# Shaping a minibinder against a Knr4/Smi1-like protein

The target, a Knr4/Smi1-like domain-containing protein from Pseudomonadota: MEQTWKKFEEWLAQHWPEGLSRLNPPATDEQISELERQLEIKLPLDFVACLKVHNGQDGFLSFFDGMEFLSCEEIYSQWAVWKELLDAGEFKDTFSEPDKGIKNHWWSSKWIPFTHNGGGDHLCLDLDPSESGSIGQVITMWHDMEARELQAKTFGDYFQGYVAGVLSGQYVYAEEYGGLINADDV

The starting design, a 66-residue minibinder: SRRRRRRLRLDIVAVFYRFQQAVEAGGRVTPEAMADLMRDLRALSDEYGRPAYVDPLFIEKLERRR

Structure prediction before any mutation:
Amino acid sequence: MEQTWKKFEEWLAQHWPEGLSRLNPPATDEQISELERQLEIKLPLDFVACLKVHNGQDGFLSFFDGMEFLSCEEIYSQWAVWKELLDAGEFKDTFSEPDKGIKNHWWSSKWIPFTHNGGGDHLCLDLDPSESGSIGQVITMWHDMEARELQAKTFGDYFQGYVAGVLSGQYVYAEEYGGLINADDV
Amino acid sequence: SRRRRRRLRLDIVAVFYRFQQAVEAGGRVTPEAMADLMRDLRALSDEYGRPAYVDPLFIEKLERRR
Repeated sequence: MEQTWKKFEEWLAQHWPEGLSRLNPPATDEQISELERQLEIKLPLDFVACLKVHNGQDGFLSFFDGMEFLSCEEIYSQWAVWKELLDAGEFKDTFSEPDKGIKNHWWSSKWIPFTHNGGGDHLCLDLDPSESGSIGQVITMWHDMEARELQAKTFGDYFQGYVAGVLSGQYVYAEEYGGLINADDV
Repeated sequence: SRRRRRRLRLDIVAVFYRFQQAVEAGGRVTPEAMADLMRDLRALSDEYGRPAYVDPLFIEKLERRR
């Protein structure tokens, strides 16, 4: 985790210094414990290690290919919006069409959002995968689509793969989008 | 199609980023910035069928930052 962040921060300093300056200080143990209490879960240790380097970002910037990186407070706030909809019965007869390893809920309280695009879409940590999935796997969540797409078996694998993509030029700084965008899209 | 879905995802990023820039320039969330955001979201809904939606917590976040 620390070595991956070091490489990413060196690249940001050279190619997108504003983005680097917008990364928050490390999450405290108190912030992590409060988030886990609010969500009634334990976060994967590799994701905790990530938050202990930077507690999300300040402002809406595309840190994750069209998505902002959420702080502990924002993770709970986004989860709570979805939890309220779930508890109100909004998804009672609605099912997703997920990749193998993901349960076909429209949304689940075991899907912990860690990114957001402003419009209700996320990358999530999946803490209740199907039998063929991995606990803590990274999945997409689209508020307006049935697709739930497996991105990686762990947060650590996701983040390492994303940063490798930044370093190799697969993701580039795109000024008109306020951050990092897949080079194929620009 | 795949190209069309990727275009939508880019258009979403652009809409919300422009909104943040307008809020920063005006020093607050103005009625004009909100009207522009909703017009842009409605245009996405007309083009792609996506519901015109903004998370109220996103608006609140930007108001606190100005």

The site consisted largely of target loops, with aromatic residues (Phe60, Trp142), a glycine stretch (Gly118 to Gly120) and several acids, flanked by helical residues such as Glu74 and Tyr177. The binder met it with its first and third helices and nearby loops. All structures and binding effects here are computed predictions, with no experimental measurements behind them.

## The first helix and the acidic rim

The first design changed Arg6 to Leu, Arg9 to Ser and Tyr17 to Glu, and was a far poorer predicted binder than the start. Arg6 and Arg9 had formed salt bridges with the target's Asp185 and Glu149, while Tyr17 had rested against its Tyr177 and Gly178. The variant could not be placed reliably. Losing positive charge and an aromatic ring together may explain the drop, but no single mutation can be blamed.

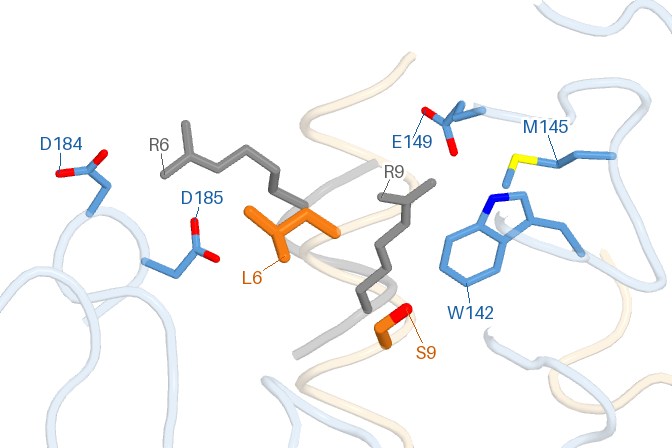
Arg6 to Leu and Arg9 to Ser, laid onto the earlier pose near the target's Trp142, Glu149 and Asp185, with old side chains gray, new ones orange and target residues blue. The close-ups each come from a single predicted structure, whose polar contacts are dashed; the text counts only contacts that most of the models share.

Changing Arg5 to Ile, Arg7 to Ala and Glu24 to Thr left predicted binding about the same. Ile5 leaned on the target's Met145 as arginine had, and Arg7 had only grazed its Tyr177. The pose shifted, and Glu24's salt bridge to the target's Arg22 disappeared, suggesting that this pairing was dispensable. The starting design remained the current lead.

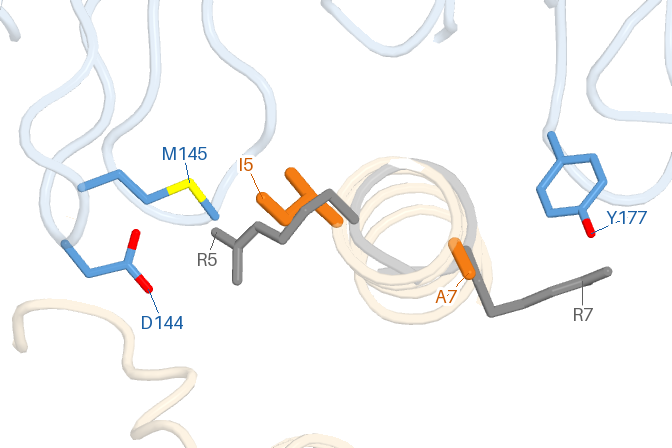
Arg5 to Ile and Arg7 to Ala beside the target's Asp144, Met145 and Tyr177.

With Ala14 to Asp, Tyr17 to Gly and Arg50 to Met, the modelled interface deteriorated, and the mutations were dropped. The binder took a different pose, in which positions 14 and 17 no longer held the target's Tyr177. In the binder's loop, Met50 touched the target's Gly119 and His143 but lacked arginine's charge for pairing with its Asp121 and Asp144. Any of these losses could have contributed.

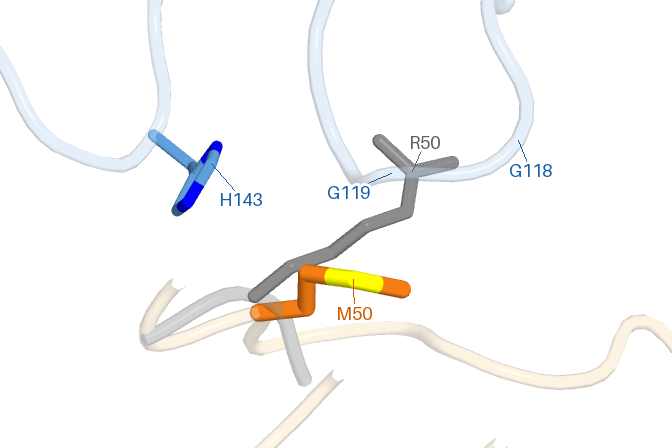
Arg50 to Met near the target's Gly118, Gly119 and His143, with the old binder laid onto the new pose.

Arg6 to Lys, on its own, was predicted to boost binding greatly, and this design became the current lead. Both side chains formed a salt bridge with the target's Asp185. Nearby, the binder's Arg2 gained a salt bridge to the target's Glu149, and Arg5 and Arg7 hydrogen-bonded to the target backbone at Asp144 and Asp185, although Leu10 and Arg50 lost some contacts. The shorter lysine perhaps let the helix settle more favorably along the acidic rim.

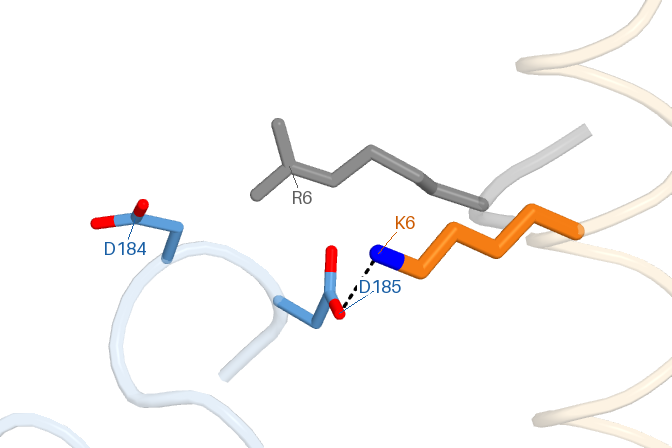
Arg6 to Lys next to the target's Asp184 and Asp185.

## The helix ends, the loop and the outer surface

Predicted binding held steady with Arg5 to His, Lys61 to Arg and Leu62 to Gln, so none was kept. His5 lay against the target's Trp142 and Met145, giving up arginine's hydrogen bond to the Asp144 backbone. On the third helix, Arg61 preserved the salt bridges to the target's Glu68 and Glu74, as expected of another positive side chain, while Gln62 merely brushed its Phe60.

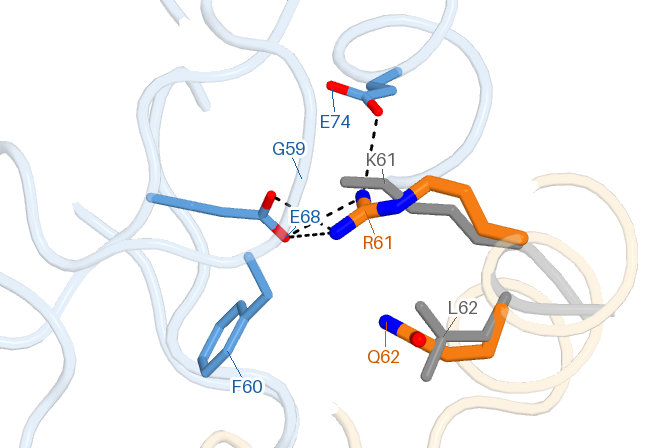
Lys61 to Arg and Leu62 to Gln near the target's Gly59, Phe60, Glu68 and Glu74.

Arg5 to His, this time with Asp40 to Glu and Tyr53 to Glu, gave a better predicted binder and replaced the current lead. His5 touched the target's Trp142 and Met145 and hydrogen-bonded to its Asp144. In the loop, position 53 traded contact with the target's Gly119 for a hydrogen bond to its His143. Glu40, on the second helix, made no lasting contact. The new polar pairings may have helped, but their effects were not separated.

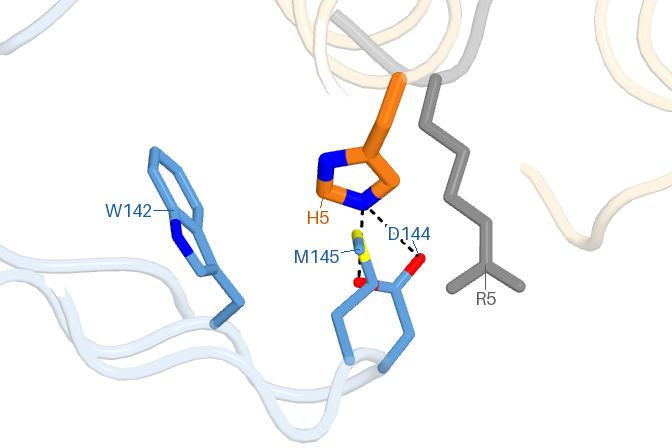
Arg5 to His among the target's Trp142, Asp144 and Met145.

Arg42 to Glu made no real difference to predicted binding and was set aside. Neither side chain engaged the target from this spot on the second helix, which probably explains why a charge reversal was tolerated.

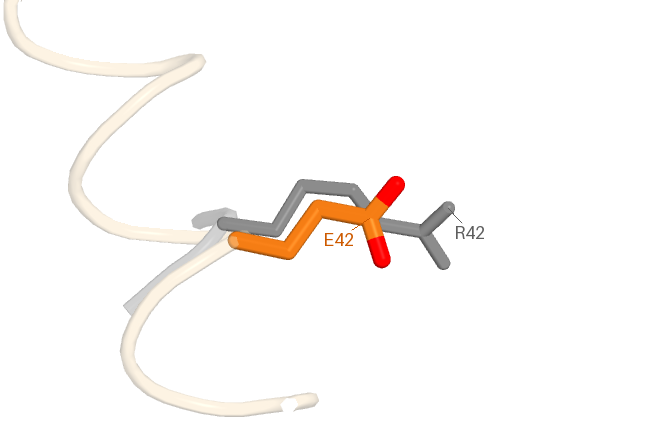
Arg42 to Glu, with no target residue close enough to be drawn.

## The aromatic middle and its surroundings

After Tyr17 to His, the design was predicted to bind about as well as the current lead, which stayed in place. The smaller ring still sat against the target's Tyr177 and Gly178, and added a hydrogen bond to its Glu175 backbone. Either ring appeared to suit this patch, and the extra bond brought no evident gain.

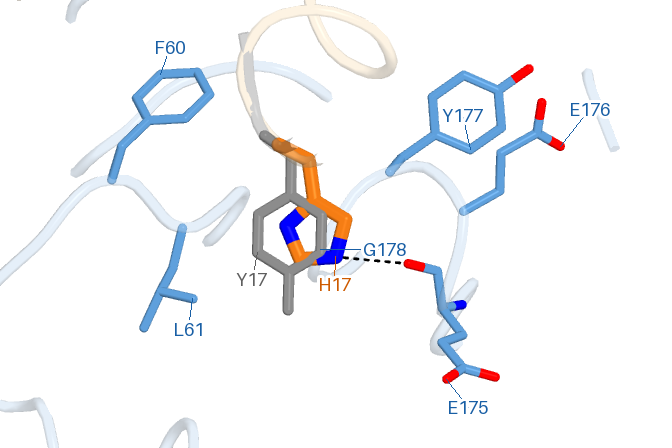
Tyr17 to His beside the target's Glu175, Tyr177 and Gly178.

Gly26 to Ala also left the modelled interface about as good as before, and was not retained. Alanine generally favors helices more than glycine does, but neither residue made steady contact with the target from this end of the first helix.

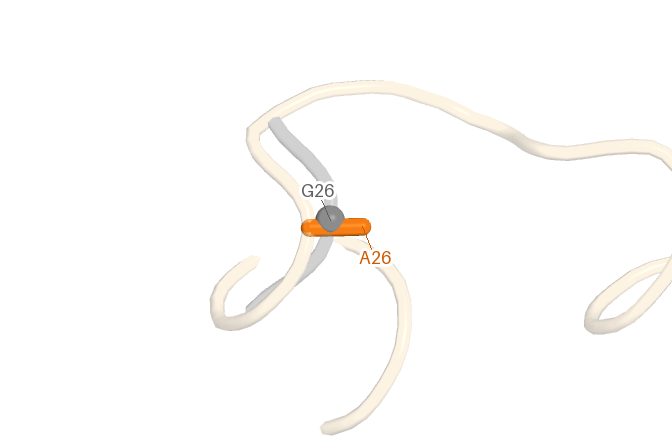
Gly26 to Ala, with no target residue near enough to show.

Gln20 to Glu was predicted to diminish binding and was discarded. On the first helix, Gln20 had both touched the target's Phe60 and hydrogen-bonded to its backbone. Glu20 kept the contact but lost the bond. Glutamine's amide can donate a hydrogen bond and a charged glutamate cannot, which likely accounts for the difference between such similar shapes.

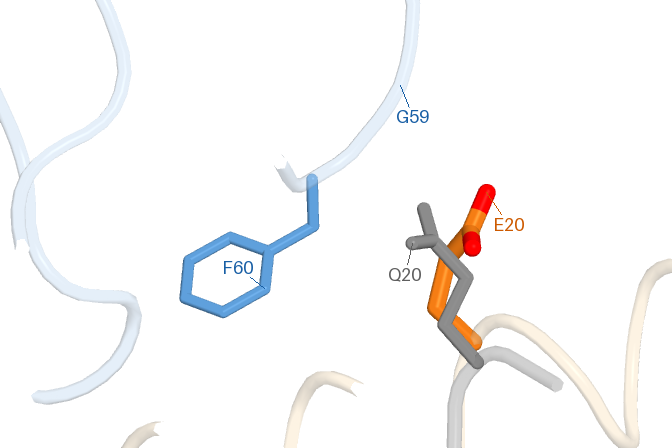
Gln20 to Glu by the target's Gly59 and Phe60.

Phe58 to His produced a much poorer predicted binder, leaving the current lead unchanged. Phe58, on the third helix, had nestled against the target's Phe60 and Gly118. Histidine retained those contacts and hydrogen-bonded to the target's His116, but the binder's Phe16 lost touch with target residues Asn117 to Gly119. A polar ring apparently disturbed the nonpolar packing here, at a cost the new bond did not repay.

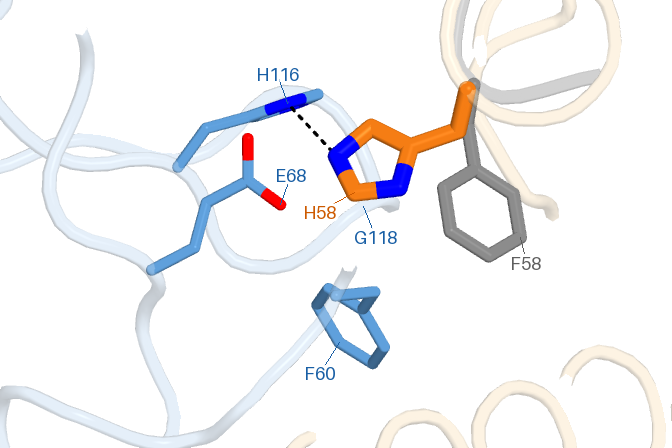
Phe58 to His among the target's Phe60, Glu68, His116 and Gly118.

The modelled interface deteriorated sharply with Lys6 to Ser, Val54 to Leu and Phe58 to Tyr, and this design was dropped too. Ser6 gave up lysine's salt bridges to the target's Asp65 and Asp185, while Leu54, like valine, only skimmed its Gly118. Tyr58 hydrogen-bonded to the target's Glu68 and His116 backbone, yet the binder's Phe16 again lost contact with Asn117 and Gly119. That echoed the histidine design, although the missing charge at position 6 could also be responsible.

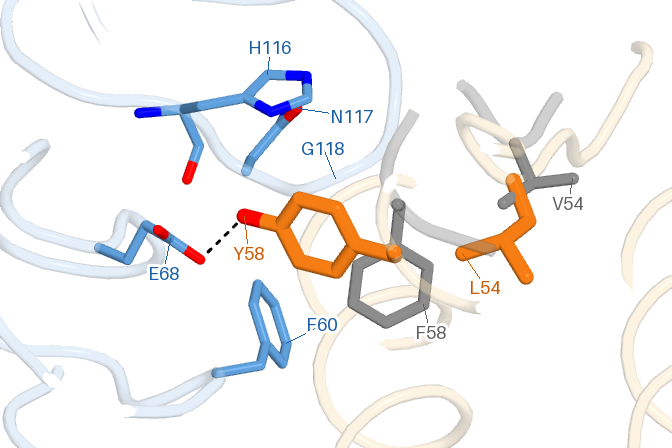
Phe58 to Tyr and Val54 to Leu near the target's Phe60, Glu68, His116 and Gly118.

## The edges of the site and the third helix

Arg7 to Lys was neutral for predicted binding and was not carried forward. Arginine had hydrogen-bonded to the target's Tyr177 and Asp185 backbone, whereas lysine found no stable partner. Those bonds, likely exposed to water, seem to have contributed little.

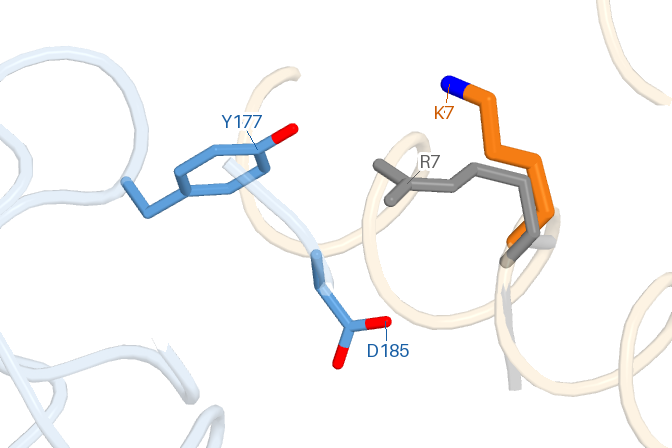
Arg7 to Lys near the target's Tyr177 and Asp185.

The design with Ile12 to Ala, Gly26 to Ala and Leu62 to Met was predicted to bind better, and became the current lead. None of the old residues had steadily touched the target, and of the new ones only Met62 came near, grazing its Phe60. Elsewhere, the binder's Tyr17 reached the target's Leu61, Asp55 met its Gly120, and Lys61 hydrogen-bonded to its Gly59 backbone. Ala26 alone had been neutral, so a subtle repacking around position 12 or 62 is plausible, though the contacts do not settle it.

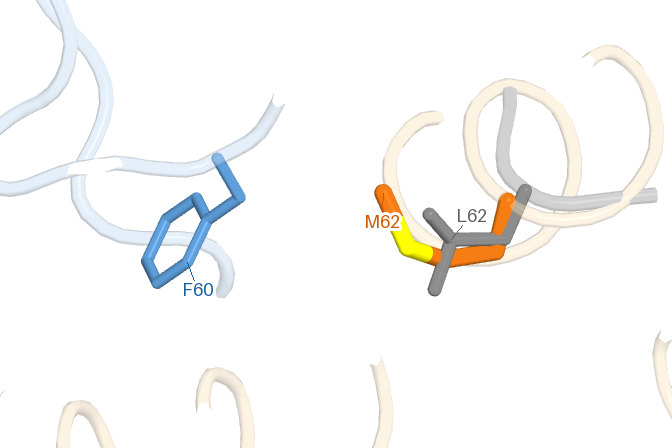
Leu62 to Met beside the target's Phe60.

Arg9 to Ile, Val54 to Gln and Lys61 to Leu were together predicted to diminish binding severely, and were not kept. Ile9 still touched the target's Trp142, and Gln54 lost valine's faint contact with its Gly118. Leu61 lay against that glycine, giving up lysine's salt bridges to the target's Glu68 and Glu74 and its bond to the Gly59 backbone. The pose shifted, and the binder's Glu53 and Asp55 lost their hydrogen bonds to the target's His143 and His116. The missing charge at position 61 is a likely cause, but it was not isolated.

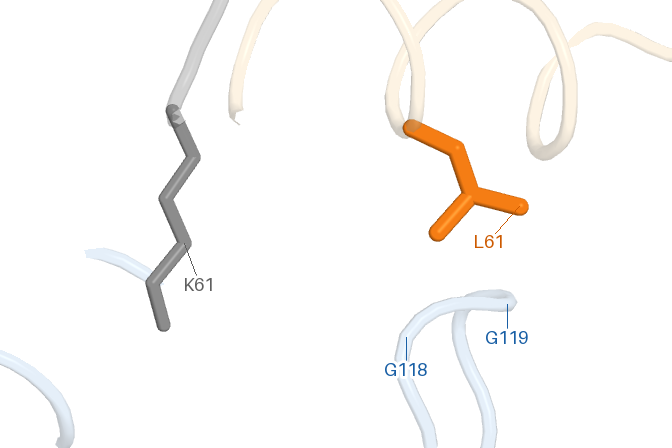
Lys61 to Leu near the target's Gly118 and Gly119, with the old binder laid onto the new pose.

## What this target wants

The best design overall carried Arg5 to His, Arg6 to Lys, Ile12 to Ala, Gly26 to Ala, Asp40 to Glu, Tyr53 to Glu and Leu62 to Met. It had a confidently modelled interface and was a far better predicted binder than the start.

Its sequence: SRRRHKRLRLDAVAVFYRFQQAVEAAGRVTPEAMADLMRELRALSDEYGRPAEVDPLFIEKMERRR

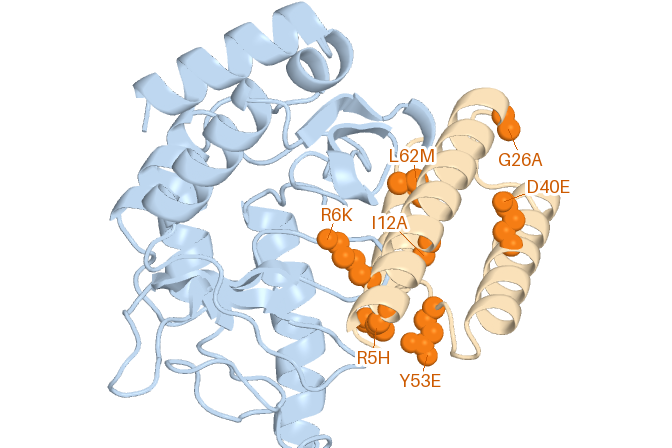
The final complex, with the target pale blue, the binder pale orange and side chains that differ from the start as orange spheres.

The predictions favor a nonpolar center: binder Phe58 and Phe16 against the target's Phe60 and glycine stretch, with Tyr or His at position 17 against its Tyr177. Beside them, they favor the Gln20 amide for bonding to the target's Phe60 backbone.

Around that center, they favor positive side chains facing the target's acids: Lys6 at Asp185, Lys or Arg at position 61 by Glu68 and Glu74, and probably Arg50 at Asp144. Binder His5, Glu53 and Asp55 supplied hydrogen bonds to the target's Asp144, His143 and His116, though their individual worth is unknown. Binder positions 7, 26 and 42 tolerated the changes tried.

The predictions argue against a polar ring at position 58 or an acid at position 20. Less certainly, since those mutations came in groups, they also argue against removing the ring at 17 or the positive charges at 6, 9, 50 and 61.